# Antibody substitutions against a helix-turn-helix protein

The target is the helix-turn-helix type 11 domain-containing protein from Hominifimenecus microfluidus.

Target sequence: MIDKDILKHIPYGRKNAKSRFAIAAEIGITERAFRSAIERLNKSGEILVIADQKAGGYFIPKLPEDRAYKEAYLRQGWSRVKEESKKLRAMAPERYAKKSKEVPGQLTLDLEGGANG

Starting antibody Fv, each chain numbered sequentially: VH: EVQLVESGGDLVKPGGSLKLSCAASGFTFSSYIMSWVRQTPDKRLEWVATISSSGSNKYYPDTVKGRFTISRDNAKNTLYLQMSSLKSEDTAMYYCTRLGPWRPDAEDDEDYWGQGTSVTVSS VL: NIMMTQSPSSLAVSAGEKVTMNCKSSQSLFDDYDNINLLAWYQQKPGQSPKLLIYWASTRASGVPDRFTGSGSGTDFTLTISSVQTEDLAVYYCHQLGSFPSLTFGGGTKLEIK

Predicted complex (target, then binder):
Amino acid sequence: MIDKDILKHIPYGRKNAKSRFAIAAEIGITERAFRSAIERLNKSGEILVIADQKAGGYFIPKLPEDRAYKEAYLRQGWSRVKEESKKLRAMAPERYAKKSKEVPGQLTLDLEGGANG
Amino acid sequence: EVQLVESGGDLVKPGGSLKLSCAASGFTFSSYIMSWVRQTPDKRLEWVATISSSGSNKYYPDTVKGRFTISRDNAKNTLYLQMSSLKSEDTAMYYCTRLGPWRPDAEDDEDYWGQGTSVTVSS
Amino acid sequence: NIMMTQSPSSLAVSAGEKVTMNCKSSQSLFDDYDNINLLAWYQQKPGQSPKLLIYWASTRASGVPDRFTGSGSGTDFTLTISSVQTEDLAVYYCHQLGSFPSLTFGGGTKLEIK
């Protein structure tokens, strides 16, 4: 199944979220194949599919209704990226800390203009 | 209120056929995966069939595969089970169900069972 | 192909007593993707259809009294009723989600009240 074909089975709006098991059974694929397809779709940058057990599973955020939730979800994601960057810096401090201090504005491993990795 | 009402259970001879129906109300039937589960006289619960919300995918255990066909008519909010080549071990109460998968904090995704319809396969 | 084994097959206790019943699966039901166990408990009172009692091994369904506690992980699971009430007379089934949309139930534990 082509990854784009999976999108028509993803609920639109947080209130309509469905578990990965229900959606995978609807499509006729394994839940592992479903998770892999969603990961590829999200990496493509064409659409955001949120996977959150507390929201009830998988959905495409519906704007403006889901805007605050989408922004919180993305903020949590960037917080995890920042935390991983801090670990890498601590493991090799001579490589990262001094470079970013002395070269303002230079592109590094900065994912959102805040973190250097 | 969610309701699932089964019908069509009967006494049939071995080798016979029977079609069960389930009338659904109180929810958007076309949005849900539906299943048939049967309870044998010894009170065991056995999965019989599952159908995707669109009807495009159907799933069966080996015990009934090739003999039973699940189907749905979303315009009529009705689930079906066509049974053929019936055996004495198919004697059971047949339940129409909307089961799992569960979501935390989602009250609209509860499990529902009908009252059941009785099928007896006996010579 | 996940097999579910329940024990005991039946038991009888007095009201107010603690009851423990067990469910064992042939494969781990722990899902490390969501950190949940894909197991549920059902209660079927006489003359009624089964009713969801516990899901994800330990989460009570809506309206289920807190005397019902699910526990365990992986392949070994337990349903405990801390102080049995007369209305708890039922058959209790475990049920796994690990192979959804295929469903597998345990053989049941019949609880009787003396």
């Amino acid at each position: 199944m082509i990854d784009k074909d999976i999108l028509k089975h993803i609920p639109y709006g947080r209130k309509n979220a469905k578990s990965r098991f229900a959606i995978a059974a609807e499509i006729g694929i394994t839940e592992r194949a479903f998770r892999s397809a969603i990961e590829r779709l999200n990496k493509s940058g064409e659409i955001l599919v949120i996977a959150d057990q507390k929201a009830g599973g998988y959905f495409i955020p519906k704007l403006p209704e889901d805007r605050a939730y989408k922004e919180a979800y993305l903020r949590q994601g960037w917080s995890r990226v920042k935390e991983e960057s801090k670990k890498l810096r601590a493991m090799a401090p001579e490589r990262y800390a001094k470079k970013s201090k002395e070269v303002p504005g230079q592109l590094t491993l900065d994912l959102e203009g805040g973190a250097n990795g | 209120e969610v309701q699932l009402v089964e019908s069509g259970g009967d006494l049939v001879k071995p080798g016979g056929s029977l079609k069960l129906s389930c009338a659904a109300s109180g929810f958007t039937f076309s949005s849900y995966i539906m299943s048939w589960v049967r309870q044998t006289p010894d009170k065991r619960l056995e999965w019989v069939a599952t159908i995707s919300s669109s009807g495009s995918n159907k799933y069966y255990p080996d015990t009934v595969k090739g003999r039973f066909t699940i189907s749905r008519d979303n315009a009529k909010n009705t689930l079906y089970l066509q049974m053929s080549s019936l055996k004495s071990e198919d004697t059971a109460m047949y339940y129409c169900t909307r089961l799992g998968p569960w979501r935390p904090d989602a009250e609209d995704d509860e499990d529902y069972w009908g009252q059941g319809t009785s099928v007896t396969v006996s010579s | 192909n996940i097999m579910m084994t329940q024990s005991p097959s039946s038991l009888a206790v007095s009201a107010g007593e603690k009851v423990t019943m067990n469910c064992k699966s042939s494969q781990s039901l722990f899902d490390d993707y969501d950190n949940i166990n894909l197991l549920a408990w059902y209660q079927q009172k006489p003359g009624q259809s089964p009713k969801l009692l516990i899901y994800w091994a330990s989460t009570r369904a809506s309206g289920v009294p807190d005397r019902f506690t699910g526990s365990g992980s992986g392949t070994d699971f337990t349903l405990t009723i801390s102080s049995v009430q007369t209305e708890d007379l039922a058959v209790y089934y475990c049920h796994q989600l690990g192979s959804f949309p295929s469903l597998t139930f345990g053989g049941g534990t019949k609880l009787e009240i003396k």

All structures and binding outcomes described here were computed, not measured.

## Heavy S54V + light D34S + light F100P

Heavy Ser54 hydrogen-bonded to target Glu26, light Asp34 paired with target Arg20 and touched Gln53, and light Phe100 lay against target Phe21 and Ala25. Replacing all three was predicted to be harmful, so the starting design remained the current lead. The variant could not be placed reliably on the target. Losing a hydroxyl, a charge and an aromatic ring together may explain that, but their effects could not be separated.

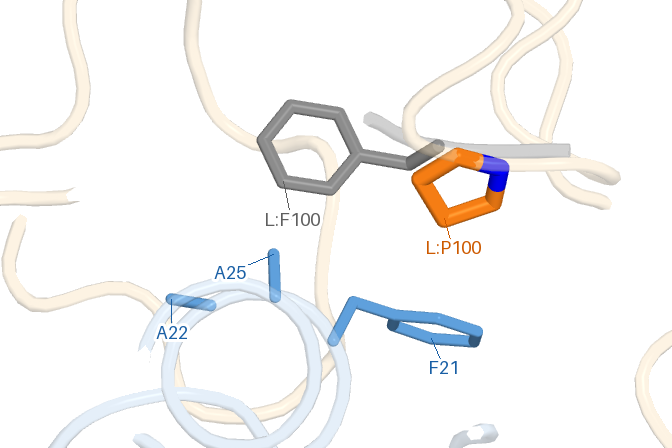
Light F100P overlaid on the earlier pose near target Phe21, Ala22 and Ala25, with the old side chain gray, the new one orange and target residues blue. These views use one predicted model apiece and draw its polar contacts as dashes; the text follows the consensus of the predictions, so the two can differ.

## Heavy S52L

Heavy Ser52, in CDR-H2, sat against target Glu26. With leucine there, the antibody was predicted to bind more weakly, and the substitution was dropped. No dependable binding mode emerged. A larger, greasy side chain probably fits poorly beside that carboxylate.

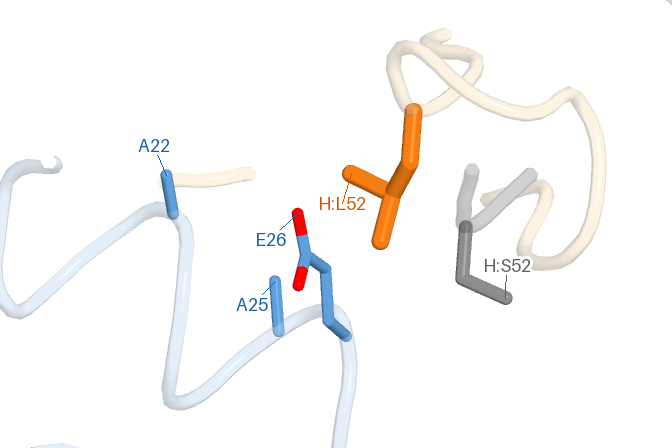
Heavy S52L beside target Ala22, Ala25 and Glu26.

## Light D34P

Light Asp34, in CDR-L1, formed a salt bridge with target Arg20 and contacted Gln53. The calculation disfavored proline, and the aspartate stayed. The modelled placement became uncertain. Proline removes the charge and restricts the backbone, and either could have unsettled this loop.

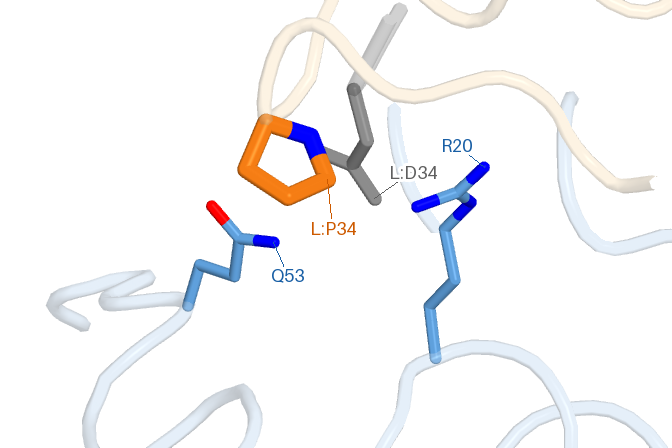
Light D34P with target Arg20 and Gln53.

## Heavy S31R

Heavy Ser31, in CDR-H1, made a backbone hydrogen bond to target Lys18. Arginine was predicted to be harmless but no real gain, so it was not adopted. The same bond persisted, as might be expected of a main-chain contact. Heavy Arg103 picked up a hydrogen bond to the backbone of target Ala55, without apparent benefit.

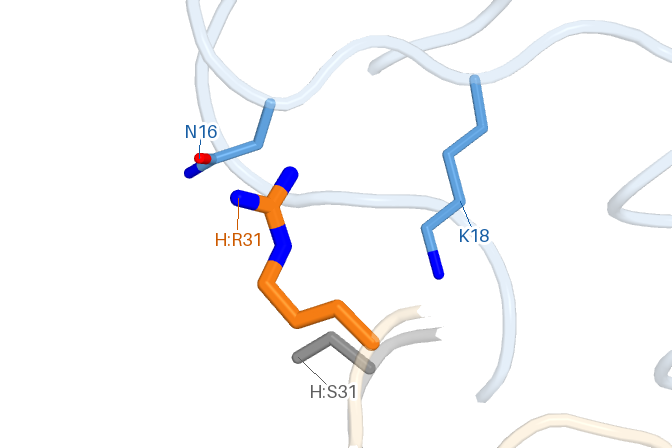
Heavy S31R near target Asn16 and Lys18.

## Heavy S52T + heavy S53N + light D31K

Heavy Ser52 touched target Glu26, heavy Ser53 hydrogen-bonded to it, and light Asp31 was salt-bridged to target Arg20. This design was expected to be a weaker binder and was set aside. Its position on the target was unresolved. Putting lysine opposite arginine is a plausible cause, although the heavy-chain substitutions may also have disturbed the fit around Glu26.

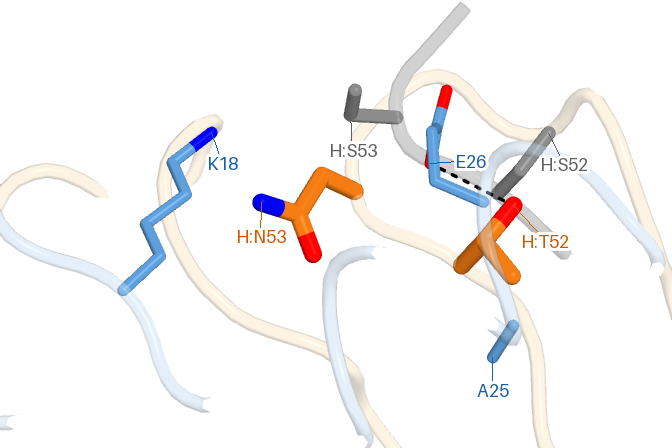
Heavy S52T + heavy S53N near target Lys18, Ala25 and Glu26.

## Heavy S31R + heavy P101E

Heavy Ser31 bonded to target Lys18 through its backbone, while heavy Pro101, in CDR-H3, rested on target Ser19 and Ala22. The pair was expected to help, and this design became the current lead.

Heavy Glu101 hydrogen-bonded to target Ser19, whereas heavy Arg31 had no consistent partner. Light Tyr33 also came to rest on target Tyr58, and light Asp34 gained a backbone bond to target Gln53. Since S31R alone had changed little, P101E was the likelier contributor, though it was never tried alone. Ser19 sits just ahead of a helix, where a negative charge is often welcome.

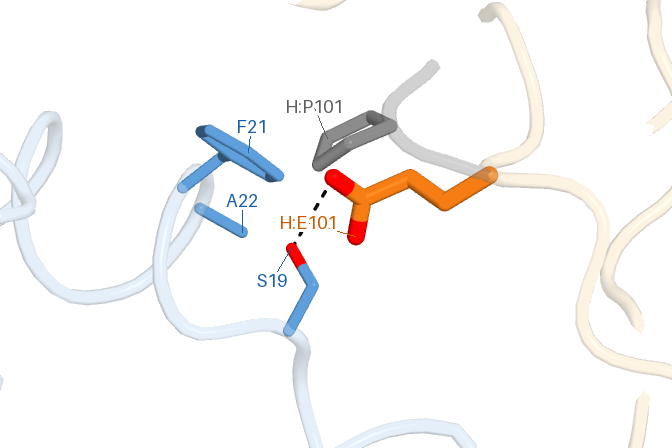
Heavy P101E with target Ser19, Phe21 and Ala22.

## Heavy S53Y

Heavy Ser53 hydrogen-bonded to target Glu26 through both side chain and backbone. The tyrosine variant was predicted to bind more tightly and took over as the current lead.

Heavy Tyr53 kept the backbone bond and spread across target Lys18, Ala22 and Glu26. Heavy Ser52 and Ser56 gained hydrogen bonds to Glu26. The extra covered surface apparently outweighed several costs: heavy Arg31 moved near the like charge of Lys18, heavy Asp105 lost a salt bridge to target Arg14, and the two newly gained light-chain contacts disappeared.

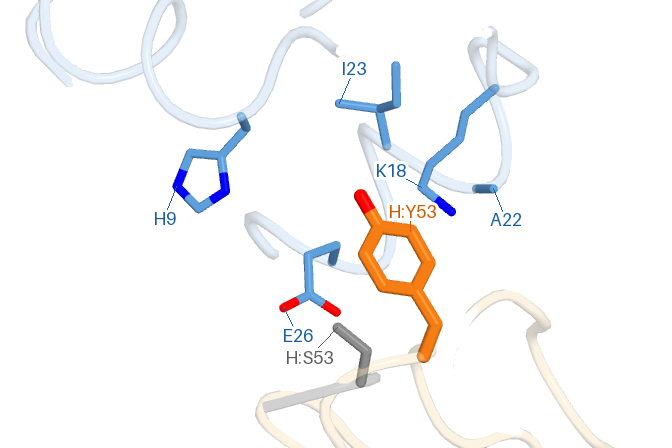
Heavy S53Y among target His9, Lys18, Ala22, Ile23 and Glu26.

## Heavy S52Y + heavy S54L + light D31Y

Heavy Ser52 and Ser54 both hydrogen-bonded to target Glu26, and light Asp31 paired with target Arg20. These substitutions were expected to hurt badly, and none was kept. The calculation found no trustworthy arrangement of the complex. Bulky residues may have crowded Glu26 while the Arg20 salt bridge was also forfeited, but no single culprit was isolated.

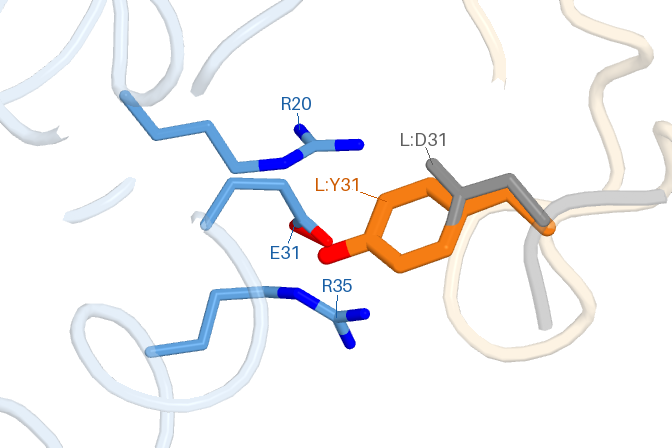
Light D31Y overlaid on the earlier pose near target Arg20, Glu31 and Arg35.

## Heavy G55N + heavy E101Q

Heavy Gly55 only grazed target Glu26, and heavy Glu101 hydrogen-bonded to target Ser19. The result was expected to be a much weaker binder, leaving the current lead in place.

Heavy Asn55 found no lasting contact, and heavy Gln101 merely brushed target Ala17, Lys18, Ser19 and Gly56. Heavy Ser54 lost its bonds to Glu26 and heavy Tyr53 left target Ala22, although heavy Arg103 gained contacts with target Lys15, Ala17 and Ala55. The CDR-H2 turn may need glycine's flexibility, the Ser19 site may prefer a charged acceptor, or both.

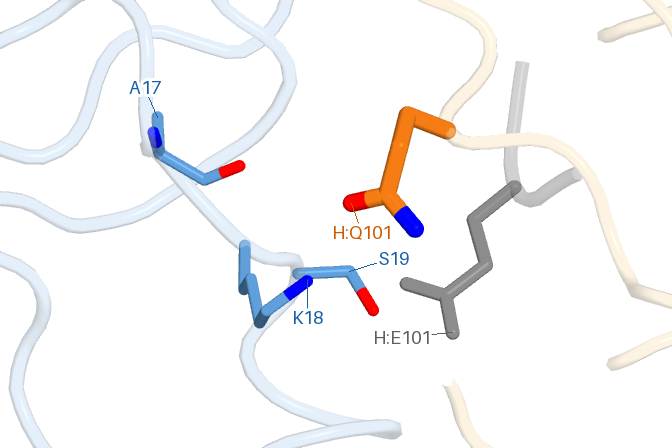
Heavy E101Q near target Ala17, Lys18 and Ser19, with the old binder overlaid on the new pose.

## Heavy R103L + light F100Y

Heavy Arg103 lay along target Ser19, Gln53 and Gly56 and hydrogen-bonded to the Gly56 backbone. Light Phe100 contacted target Phe21. The combination was disfavored by the calculation and discarded.

Heavy Leu103 reached only Ser19, while light Tyr100 still met Phe21. New contacts from heavy Arg31 to target Asn16 and heavy Asp105 to target Lys54 did not compensate. The contacts point toward the loss of arginine's reach and hydrogen bonding, though the tyrosine cannot be cleared.

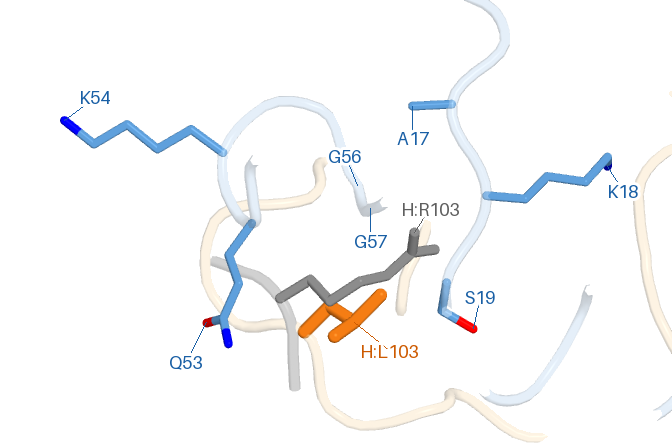
Heavy R103L with target Ala17, Ser19, Gln53 and Gly56.

## Heavy Y53L + heavy D105E + light F100D

Heavy Tyr53 covered target Lys18, Ala22 and Glu26, heavy Asp105 touched target Ala55, and light Phe100 sat against target Phe21. Binding was predicted to be far weaker, so all three original residues stayed. The variant had no well-defined docking position. Removing both aromatic rings and placing a charge beside Phe21 probably cost nonpolar contact, while the share of D105E remained unknown.

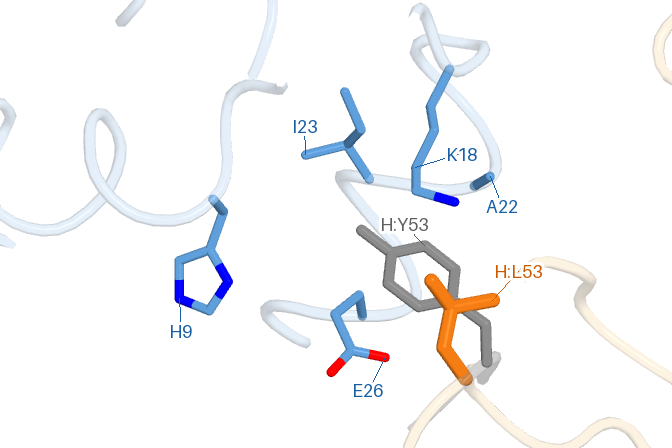
Heavy Y53L overlaid on the earlier pose near target Lys18, Ala22 and Glu26.

## Heavy R31K

Heavy Arg31 made a backbone hydrogen bond to target Lys18 and lay close to its positive charge. Lysine was predicted to be harmful, and arginine was retained. The backbone bond survived and the close approach of like charges disappeared, so the contacts did not explain this result.

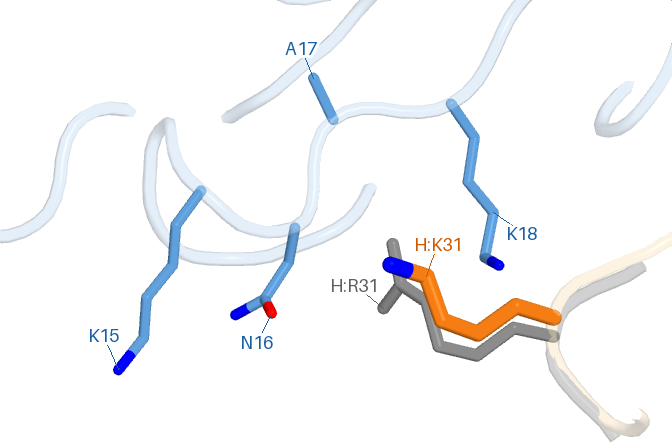
Heavy R31K beside target Lys15, Asn16, Ala17 and Lys18.

## Heavy I33S + heavy S52Y

Heavy Ile33 leaned on target Ala22, and heavy Ser52 touched and hydrogen-bonded to target Glu26. The calculation strongly disfavored this design, and the current lead stood. No reliable complex was obtained. Every design that enlarged heavy Ser52 had fared poorly, suggesting limited room, though serine at heavy 33 may also have given up useful nonpolar contact.

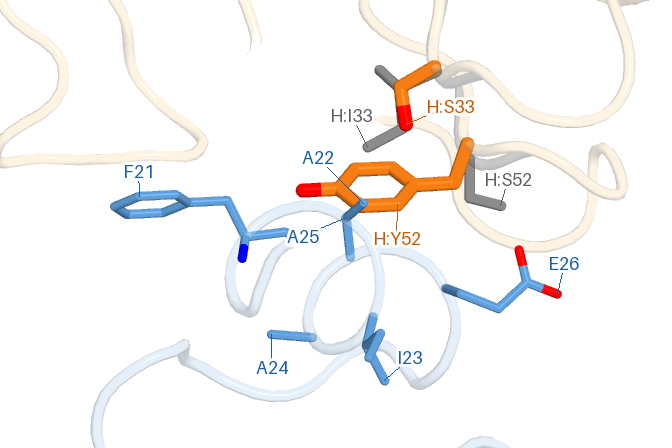
Heavy I33S + heavy S52Y overlaid on the earlier pose near target Ala22, Ala25 and Glu26.

## Heavy E110R

Heavy Glu110, in CDR-H3, had no persistent contact with the target. The arginine variant was expected to be a stronger binder and became the current lead.

Heavy Arg110 made no steady contact either. However, heavy Asp105 regained its salt bridge to target Arg14 and formed a main-chain hydrogen bond with target Lys54, while heavy Arg103 settled against target Ala55. The effect was presumably indirect, perhaps because reversing a charge in this acidic loop altered its preferred shape.

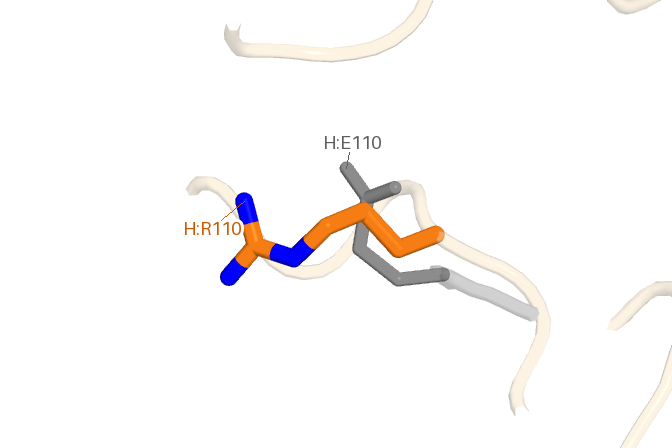
Heavy E110R, with no target residue close enough to be drawn.

## Heavy I33V + light Y33E + light I36W

Heavy Ile33 contacted target Ala22, light Tyr33 lay against target Arg35, and light Ile36 scarcely reached target Gln53. Together the substitutions were predicted to be helpful, and all were carried forward.

Heavy Val33 kept the Ala22 contact, light Glu33 added a salt bridge to Arg35, and light Trp36 rested against Gln53. Heavy Ser52 also met target Ala25, while light Asp34 lost an intermittently seen backbone bond to Gln53. Charge pairing and a broader side chain are both plausible benefits, but no substitution could be credited individually.

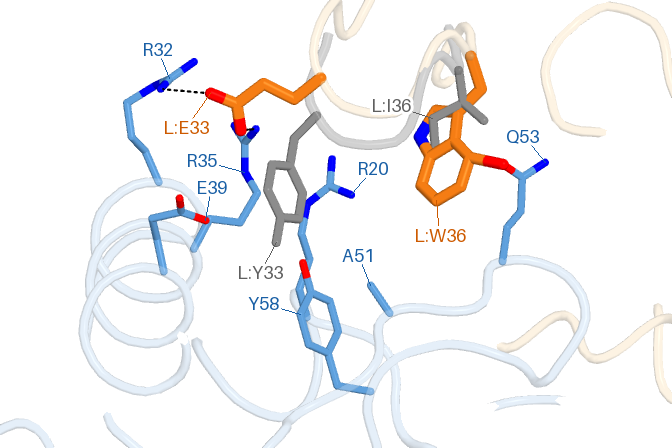
Light Y33E + light I36W near target Arg20, Arg35, Gln53 and Tyr58.

## Heavy S56K

Heavy Ser56 hydrogen-bonded to the backbone of target Glu26. Lysine was expected to make little difference and was not adopted. It gave up that bond and only skimmed Glu26, forming no salt bridge. This suggested that the serine's bond was dispensable.

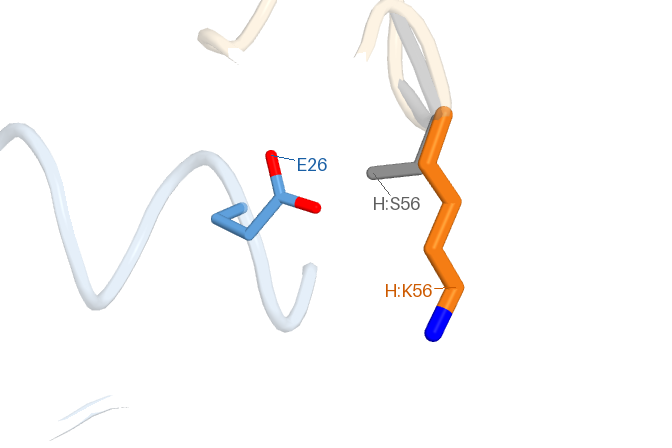
Heavy S56K next to target Glu26.

## What the predictions favor against this target

The best design carried heavy S31R + I33V + S53Y + P101E + E110R and light Y33E + I36W. It was predicted to bind far more tightly than the start, with moderate confidence in the modelled interface.

Final sequence: VH: EVQLVESGGDLVKPGGSLKLSCAASGFTFSRYVMSWVRQTPDKRLEWVATISYSGSNKYYPDTVKGRFTISRDNAKNTLYLQMSSLKSEDTAMYYCTRLGEWRPDAEDDRDYWGQGTSVTVSS VL: NIMMTQSPSSLAVSAGEKVTMNCKSSQSLFDDEDNWNLLAWYQQKPGQSPKLLIYWASTRASGVPDRFTGSGSGTDFTLTISSVQTEDLAVYYCHQLGSFPSLTFGGGTKLEIK

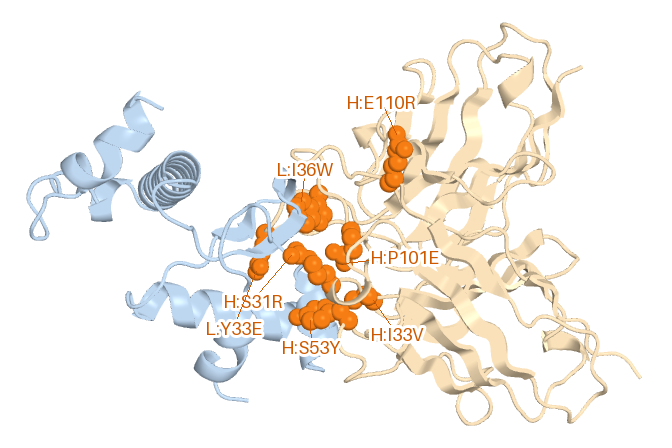
The whole final complex, with the target pale blue, the binder pale orange and side chains that differ from the start as orange spheres.

The predictions favored a close fit around the target helix bearing Phe21, Ala22, Ala25 and Glu26. That meant small hydroxyl side chains at heavy 52 and 54 for Glu26, and tyrosine at heavy 53 across Lys18 and Ala22. Heavy Asn57 and Tyr59 bonded to the nearby target backbone. Nonpolar heavy Val33 met Ala22, and light Leu38 and Phe100 met Phe21.

In CDR-H3, the favored design used heavy Glu101 for target Ser19, a long hydrogen-bond donor at heavy 103 for the Ala17 backbone, and heavy Asp105 for target Arg14 and Lys54. Arginine at heavy 110 appeared to help indirectly. On the light chain, acidic residues at 31 and 33 paired with target Arg20 and Arg35, while tryptophans at 36 and 56 covered Gln53.

The calculations argued most directly against leucine at heavy 52, lysine at heavy 31 and proline at light 34. Designs that replaced heavy Ser54, Gly55 or Arg103, neutralized heavy Glu101, removed the acid at light 31 or stripped the interface of aromatic rings were also disfavored, but those warnings came from combined substitutions and are less certain.